Designing an antibody against succinate dehydrogenase assembly factor 2

How can one binding surface accommodate oily side chains, charges of both signs and exposed backbone? That is the problem posed by this site on succinate dehydrogenase assembly factor 2 from Teredinibacter turnerae, where helices rich in leucine and aromatic residues adjoin a loop containing arginine and glycine. All structures and binding effects described here are computed, and none has been measured in a laboratory.

The target sequence: MDINRLRWASRRGMLELDLVLLPFLENHFHSLNAEDQRFFETLLECEDQDLFNWFLRKNLPDDENLRRIVTIILSHTGLQDGR

The starting antibody Fv: VH: EVQLQQSGPELVKPGASVKMSCKASGYTLPINVMHWVKQKPGQGLEWIGYIVIHNGNAKYNEKFKGKATLTSDKSSSTAYMELSSLTSEDSAVYYCARLSYDYYWGQGTLVTVSA VL: DIVMTQSPATLSVTPGDRVSLSCRASQSIRNNVHWYRQKSHESPRLLIKYASTLESGIPSRFSGSGSGSDFTLSINSVEPEDVGVYYCQNSFGSTYTFGSGTKLEIK

Predicted complex (target, then binder):
Amino acid sequence: MDINRLRWASRRGMLELDLVLLPFLENHFHSLNAEDQRFFETLLECEDQDLFNWFLRKNLPDDENLRRIVTIILSHTGLQDGR
Amino acid sequence: EVQLQQSGPELVKPGASVKMSCKASGYTLPINVMHWVKQKPGQGLEWIGYIVIHNGNAKYNEKFKGKATLTSDKSSSTAYMELSSLTSEDSAVYYCARLSYDYYWGQGTLVTVSA
Amino acid sequence: DIVMTQSPATLSVTPGDRVSLSCRASQSIRNNVHWYRQKSHESPRLLIKYASTLESGIPSRFSGSGSGSDFTLSINSVEPEDVGVYYCQNSFGSTYTFGSGTKLEIK
């Protein structure tokens, strides 16, 4: 999937998700290995309610591959500890 | 349970400014985006803008740039809106609201601009 | 800016009627439309999110449909308590906009 399609898919109708997904795409996606890039693409096929639960409630997904990419994305947010 | 408690009604003169507040309680997630919405008497809803409470980043409807200023206090989970250079067109109820996830709305702050 | 056009402006119905309220976006917004009802002297209340997902606590007579830029809120059998103004709201992108509203009246 090219970068323009990824931007389109990363833009959700929920601003909270856009604030997580778009900065990650722009700043960190390129440094992922090919397998993790595929997991990111698969993640973007998930529903906004699931994404919100995983990223904002930190209720990690059961699927091993989704859990891996969600954990990677969370490690790049500035919001985990609330400082 | 989440609550959005807004400050009380304001009666102000043309040309003045007013600052109102919206305190979020019971919301525990790391990102809190607070939207502001205007409703003139007997009229529809008009989106003013949003603020991300923890970092103060705001975005405005172009129509309200220069009229509304959004600020926040992270420690109290409070969003503020200041309206400047008030005219009778600014007389309205102003809501704070979340427009995602839990979709809670404050009770509204009535602003009346009267000479 | 994404403009949300609602029609009709006013809808007068008899209890028990099936009604449909229209909302059209000026561009494709996928399913990023939400429907609210505002009763007199109250804050708006969410009815439908993401075009077709019924909000918890909302009666099943309400439903939403549509895709892309054309959206419909349906009330299968209108009840007197359904009087109010109905707004659609876009959430696509970084800009939020409301339609002008449809006033639902009981005749």

H: and L: mark the binder's heavy and light chains, each numbered sequentially, and residues without a prefix belong to the target. In the starting model, the heavy chain meets L15, E16, L19, F52, L56, R57 and L79, while the light chain reaches W8 and G13. Each candidate is made from the best design so far and compared with it.

1. What does H:I31→L do in CDR-H1? The candidate ranks about the same, so the starting design stays. Leucine keeps isoleucine's contacts with E16, L56 and L79 but loses L19, and H:L29 leaves L56. Either hydrophobic shape seems acceptable here.

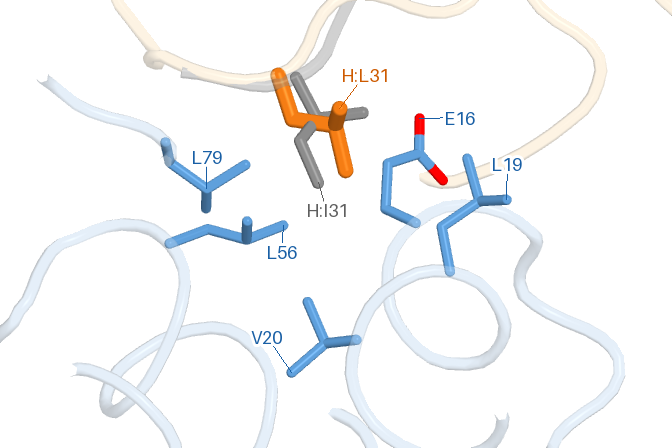
H:I31→L near E16, L19, L56 and L79, with the old side chain gray, the new one orange and target residues blue. Dashes in these pictures mark polar contacts in a single prediction; the text counts only contacts that most of the models share.

2. How does H:P30→Y fare next door? Predicted binding is essentially unchanged, and proline stays. Where proline rests against L56 and L79, tyrosine keeps L79 and hydrogen-bonds to the backbone of D81 and G82. Giving up L56, along with the contact between H:I31 and L19, may offset those bonds.

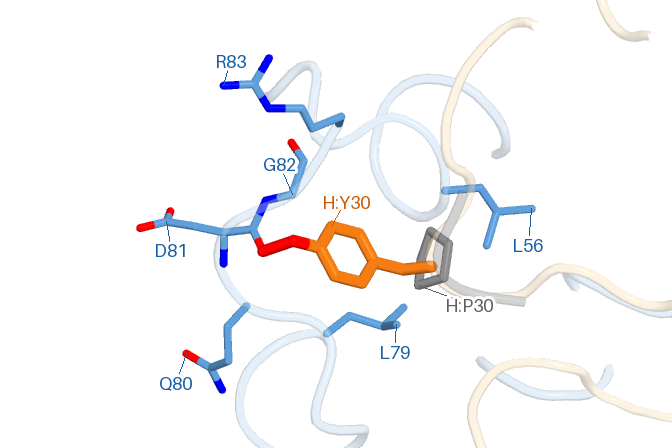
H:P30→Y with target L56, L79, D81 and G82.

3. What happens with H:I31→L/H:Y101→F, which also alters CDR-H3? The ranking hardly moves, and neither substitution is kept. This time leucine retains all of isoleucine's partners. Phenylalanine still lies against F52 and R57 but lacks the hydroxyl for tyrosine's hydrogen bond to R57, suggesting that this bond adds little.

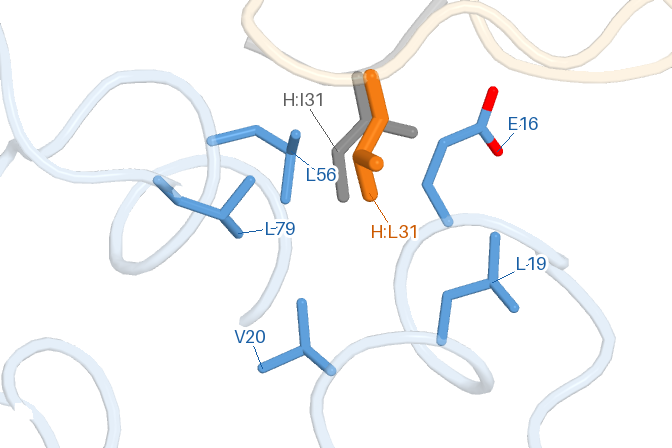
H:I31→L with target E16, L19, L56 and L79.

4. What about L:R30→K/L:F92→G, in CDR-L1 and CDR-L3? This is a better predicted binder and becomes the best design so far. Lysine keeps arginine's contact with W8 and adds hydrogen bonds to the backbone of W8 and R11, whose carbonyls suit an ammonium group. Glycine, like phenylalanine, only grazes R11. Elsewhere, H:Y101 gains M14 and L:Y96 gains L15, while CDR-H1 sheds some contacts. The substitutions arrive together, so neither can claim the credit alone.

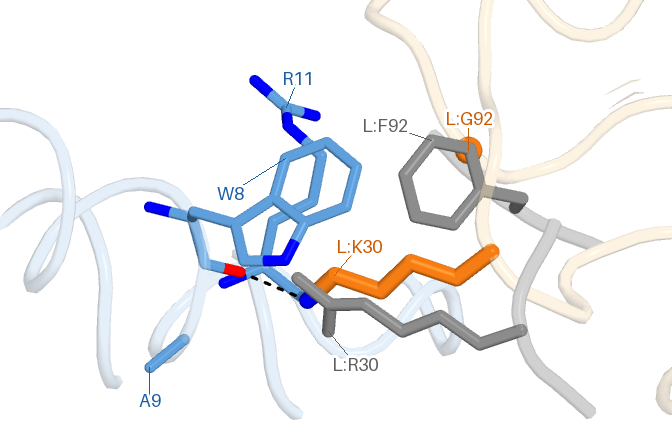
L:R30→K/L:F92→G with target W8, A9 and R11.

5. Where does L:K30→L/L:Y96→V lead? It ranks far worse and is dropped. Leucine cannot make lysine's hydrogen bonds and also loses W8, while valine, much shorter than tyrosine, no longer reaches L15. Either loss could be responsible, or both.

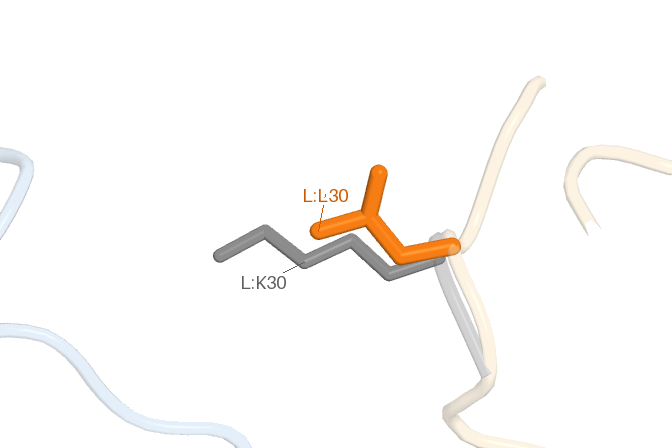
L:K30→L, with the old binder laid onto the new pose and no target residue close enough to draw.

6. What is the effect of L:N32→K in CDR-L1? The result is a much poorer predicted binder, so asparagine stays. Asparagine sits against G13, whereas lysine hydrogen-bonds to the backbone of R12 and brings its positive charge close to that arginine's. Repulsion is a plausible cause, and the bond from L:K30 to R11 disappears too.

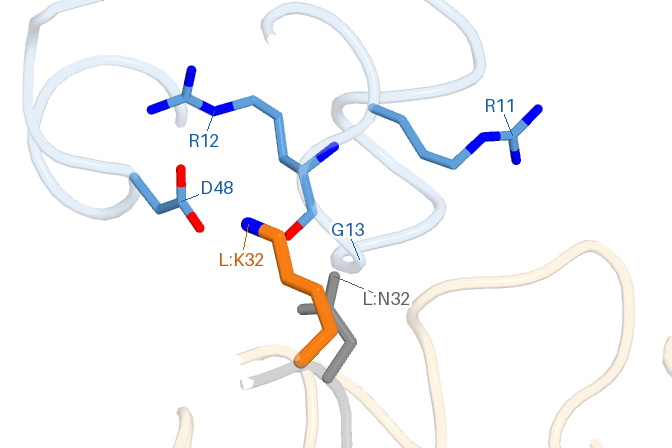
L:N32→K with target R11, R12, G13 and D48.

7. How does H:P30→Q compare? It ranks far worse and is set aside. Proline now touches only L56. Glutamine keeps that contact, adds K58 and forms a hydrogen bond between its own backbone and that of L56. These contacts do not explain the decline.

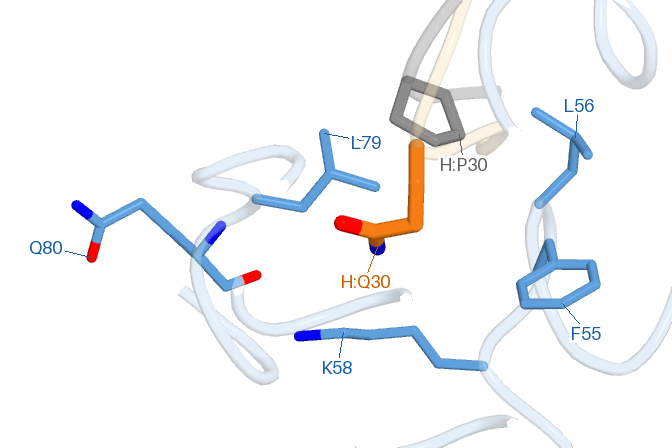
H:P30→Q with target F55, L56, K58 and L79.

8. What does H:H54→Y bring to CDR-H2? The ranking stays about level, and histidine remains. Histidine just brushes L79, while the larger tyrosine lies along L79, Q80 and D81, and H:R98 gains a salt bridge with E16. Meanwhile CDR-H1 loses contacts with F52, L56 and E16, so gains and losses may cancel.

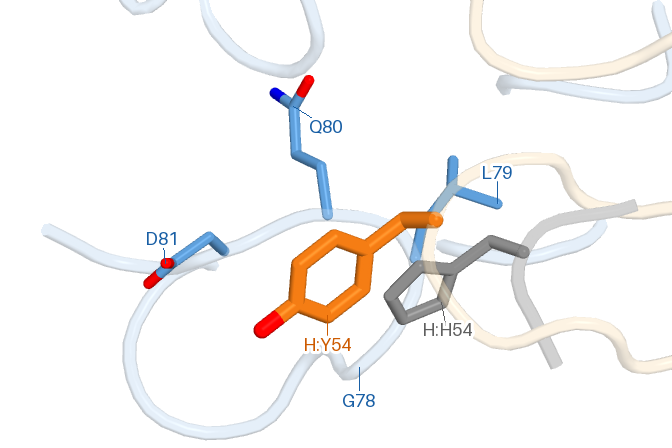
H:H54→Y with target L79, Q80 and D81.

9. What follows from L:S91→Y in CDR-L3? The candidate is a far poorer predicted binder and is discarded. Serine nestles against G13 and hydrogen-bonds to its backbone. Tyrosine's contacts are unknown because the complex cannot be modelled reliably, but so close an approach probably leaves no room for a ring.

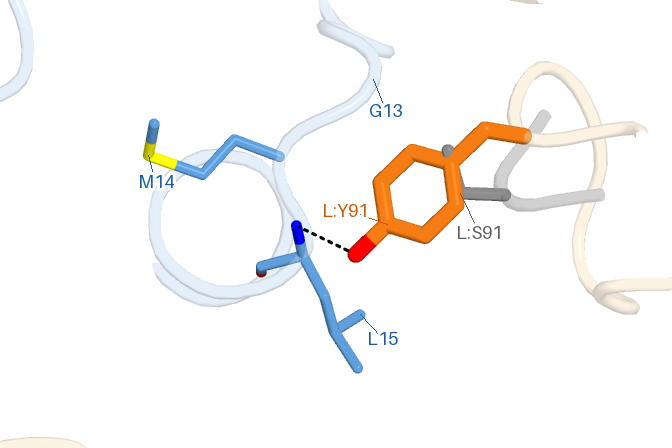
L:S91→Y with target G13, M14 and L15.

10. How does H:I31→Q/H:V33→A turn out in CDR-H1? It ranks worse, and neither substitution is adopted. Glutamine keeps L56 and L79 but loses isoleucine's contact with E16. Alanine retains valine's contact with L15, and its backbone hydrogen-bonds to E16, while H:P30 leaves L56. Reduced hydrophobic bulk may be the cost, though the two effects cannot be separated.

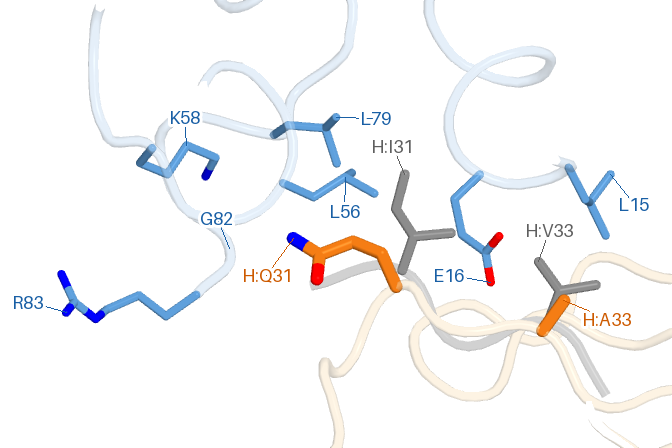
H:I31→Q/H:V33→A with target L15, E16, L56 and L79.

11. And H:P30→F? This is a poorer predicted binder, so proline is retained. Phenylalanine trades proline's packing against L56 for a backbone hydrogen bond to it and a contact with K58. H:R98 pairs with E16, but L:S91 fits less closely against G13. As with glutamine, the new backbone bond brings no net benefit.

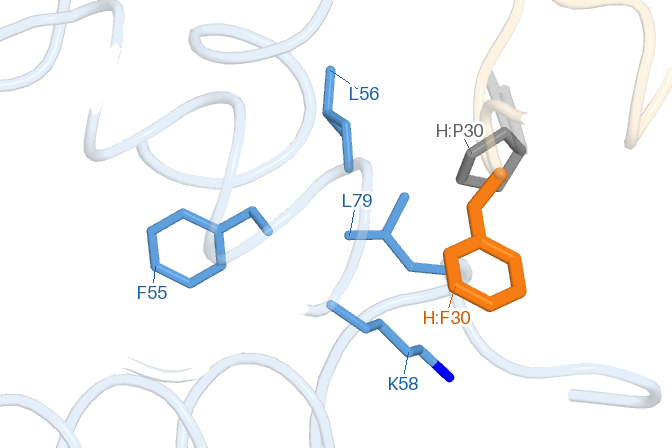
H:P30→F with target F55, L56, K58 and L79.

12. What does H:P30→I do? It ranks far worse and is not kept. The model cannot place the complex with confidence, so nothing can be said about what replaces proline's contact with L56. Proline's ring may help shape this loop, although tyrosine's neutral result in the starting design shows that proline is not always required.

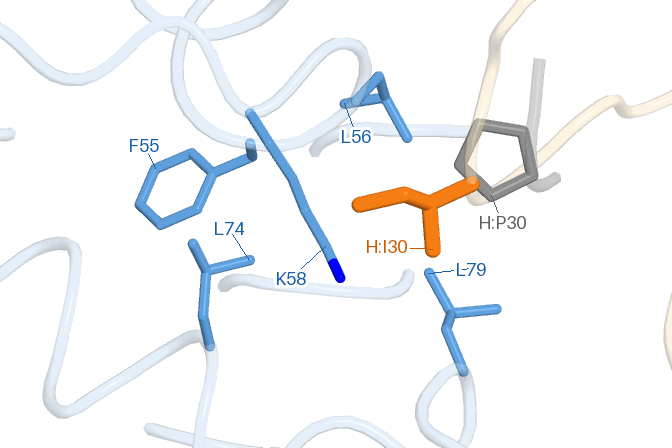
H:P30→I with target F55, L56, K58 and L79.

13. What comes of H:Y50→K in CDR-H2? The candidate is a much poorer predicted binder, and tyrosine stays. Its ring lies against L15, whereas the lysine variant yields no trustworthy binding arrangement. A flexible, charged side chain is probably an unsuitable cover for that leucine.

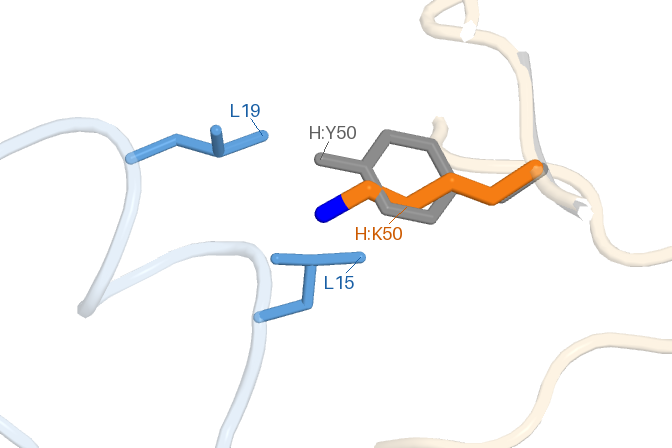
H:Y50→K, with the variant laid onto the earlier design's pose, beside target L15 and L19.

14. How does L:Y50→I/L:G93→E, in CDR-L2 and CDR-L3, compare? It ranks worse and is left behind. Tyrosine skims R12, G13 and M14, while isoleucine only brushes D48. Glutamate replaces glycine's backbone hydrogen bond to R11 with a salt bridge, and L:N32 loses G13. The charge pairing apparently cannot make up for a looser fit along this loop, though neither substitution is tested alone.

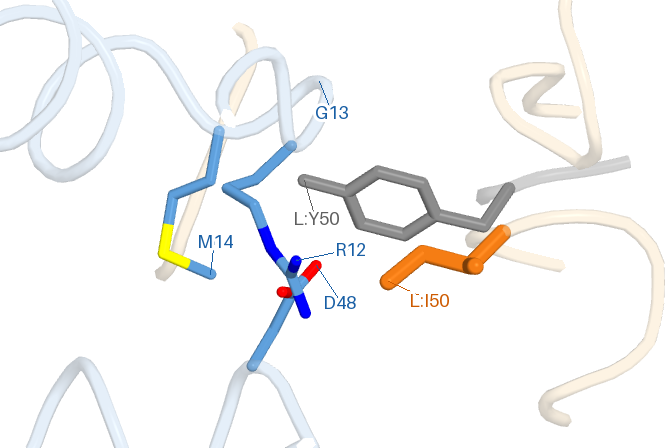
L:Y50→I with target R12, G13, M14 and D48.

15. What about L:G92→Q in CDR-L3? It makes a poorer predicted binder, so glycine is kept. Glycine lightly touches R11, glutamine finds no lasting partner, and L:K30 loses its hydrogen bonds to W8 and R11. Those bonds are also absent in the starting design, with phenylalanine here, so glycine may supply room or flexibility that helps them form.

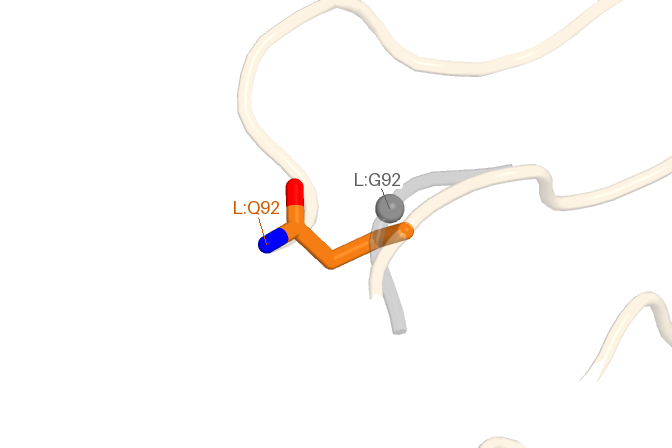
L:G92→Q, with the old binder laid onto the new pose and no target residue close enough to draw.

16. What does H:V33→I change in CDR-H1? The candidate ranks better and becomes the best design so far. With an extra carbon, isoleucine keeps valine's contact with L15 and also reaches E16. H:Y101 leaves M14, and H:R98 forms a salt bridge with E16. That bridge also appears in candidates that do not improve, so fuller packing is the likelier explanation.

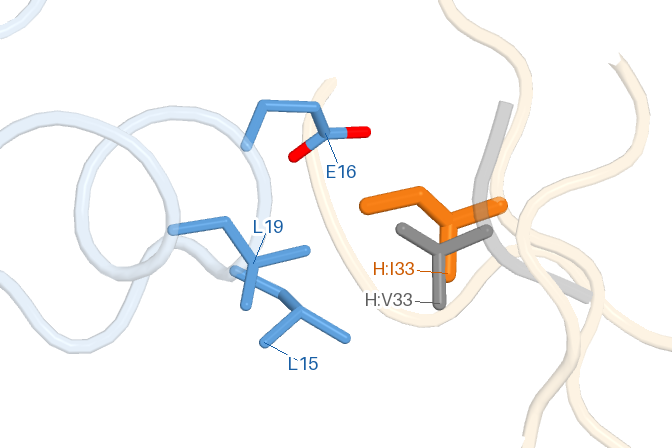
H:V33→I with target L15, E16 and L19.

17. How does L:K30→E fare? It is a poorer predicted binder, and lysine stays. Glutamate cannot donate lysine's hydrogen bonds to the backbone of W8 and R11, and it scarcely reaches W8. Despite some new heavy-chain contacts, the bridge from H:R98 to E16 is lost as well. This position appears to favor a donor.

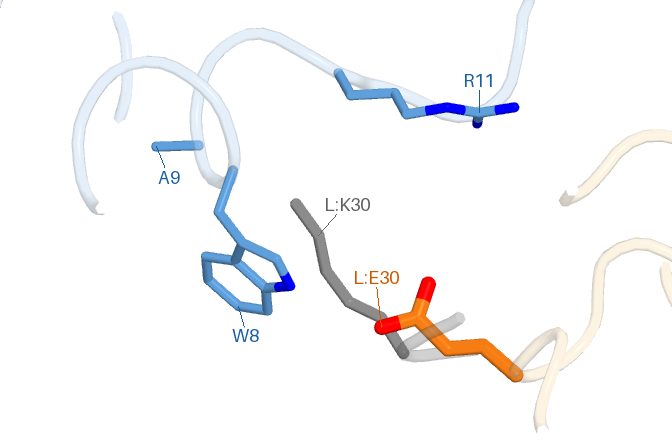
L:K30→E with target W8, A9 and R11.

18. What happens with H:L29→S in CDR-H1? It ranks better and is carried forward. Leucine lies against F52 and R57, whereas serine only grazes F52, and H:P30 takes over both contacts. The smaller side chain may let the proline settle closer to the target.

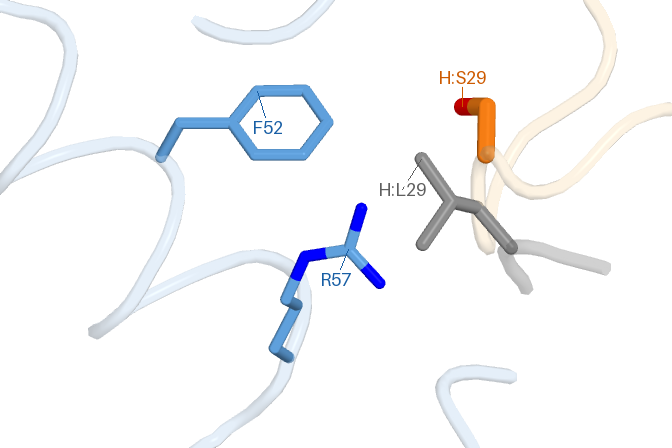
H:L29→S with target F52 and R57.

The overall best design carries H:L29→S/H:V33→I/L:R30→K/L:F92→G. It is a far better predicted binder than the start, though its modelled interface is only moderately certain.

Its sequence: VH: EVQLQQSGPELVKPGASVKMSCKASGYTSPINIMHWVKQKPGQGLEWIGYIVIHNGNAKYNEKFKGKATLTSDKSSSTAYMELSSLTSEDSAVYYCARLSYDYYWGQGTLVTVSA VL: DIVMTQSPATLSVTPGDRVSLSCRASQSIKNNVHWYRQKSHESPRLLIKYASTLESGIPSRFSGSGSGSDFTLSINSVEPEDVGVYYCQNSGGSTYTFGSGTKLEIK

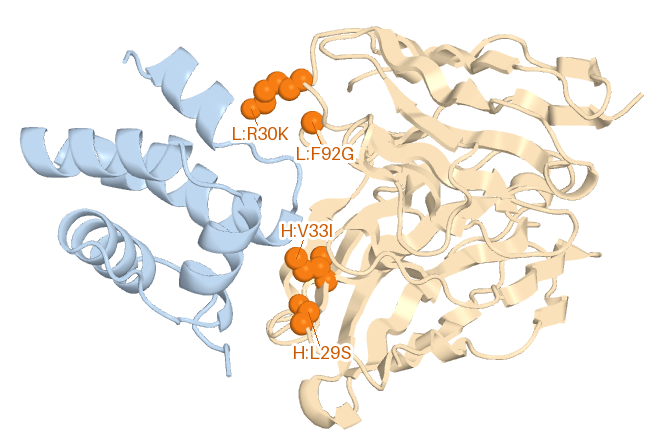
The final complex, with the target pale blue, the binder pale orange and side chains that differ from the start as orange spheres.

So what does this target want from a binder? Over its hydrophobic patches, the predictions favor close nonpolar packing: proline at H:30 against F52, L56 and R57, with a small neighbor at H:29, and isoleucine or leucine at H:31 against L56 and L79. L15 is covered by isoleucine at H:33 and tyrosines at H:50 and L:96. H:S100 hydrogen-bonds to E16, and an aromatic ring at H:101 meets F52, its hydroxyl apparently optional.

From W8 to G13, the predictions favor hydrogen bonds to the target's backbone, made by lysine at L:30, tyrosine at L:50, serine at L:91 and glycine at L:93, with asparagine at L:32 and glycine at L:92 alongside. They disfavor bulk at L:91, a positive charge at L:32 near R12, a negative one at L:30, lysine at H:50 facing L15, and glutamine, phenylalanine or isoleucine at H:30. An added hydrogen bond or salt bridge seems worthwhile only if the surrounding fit survives.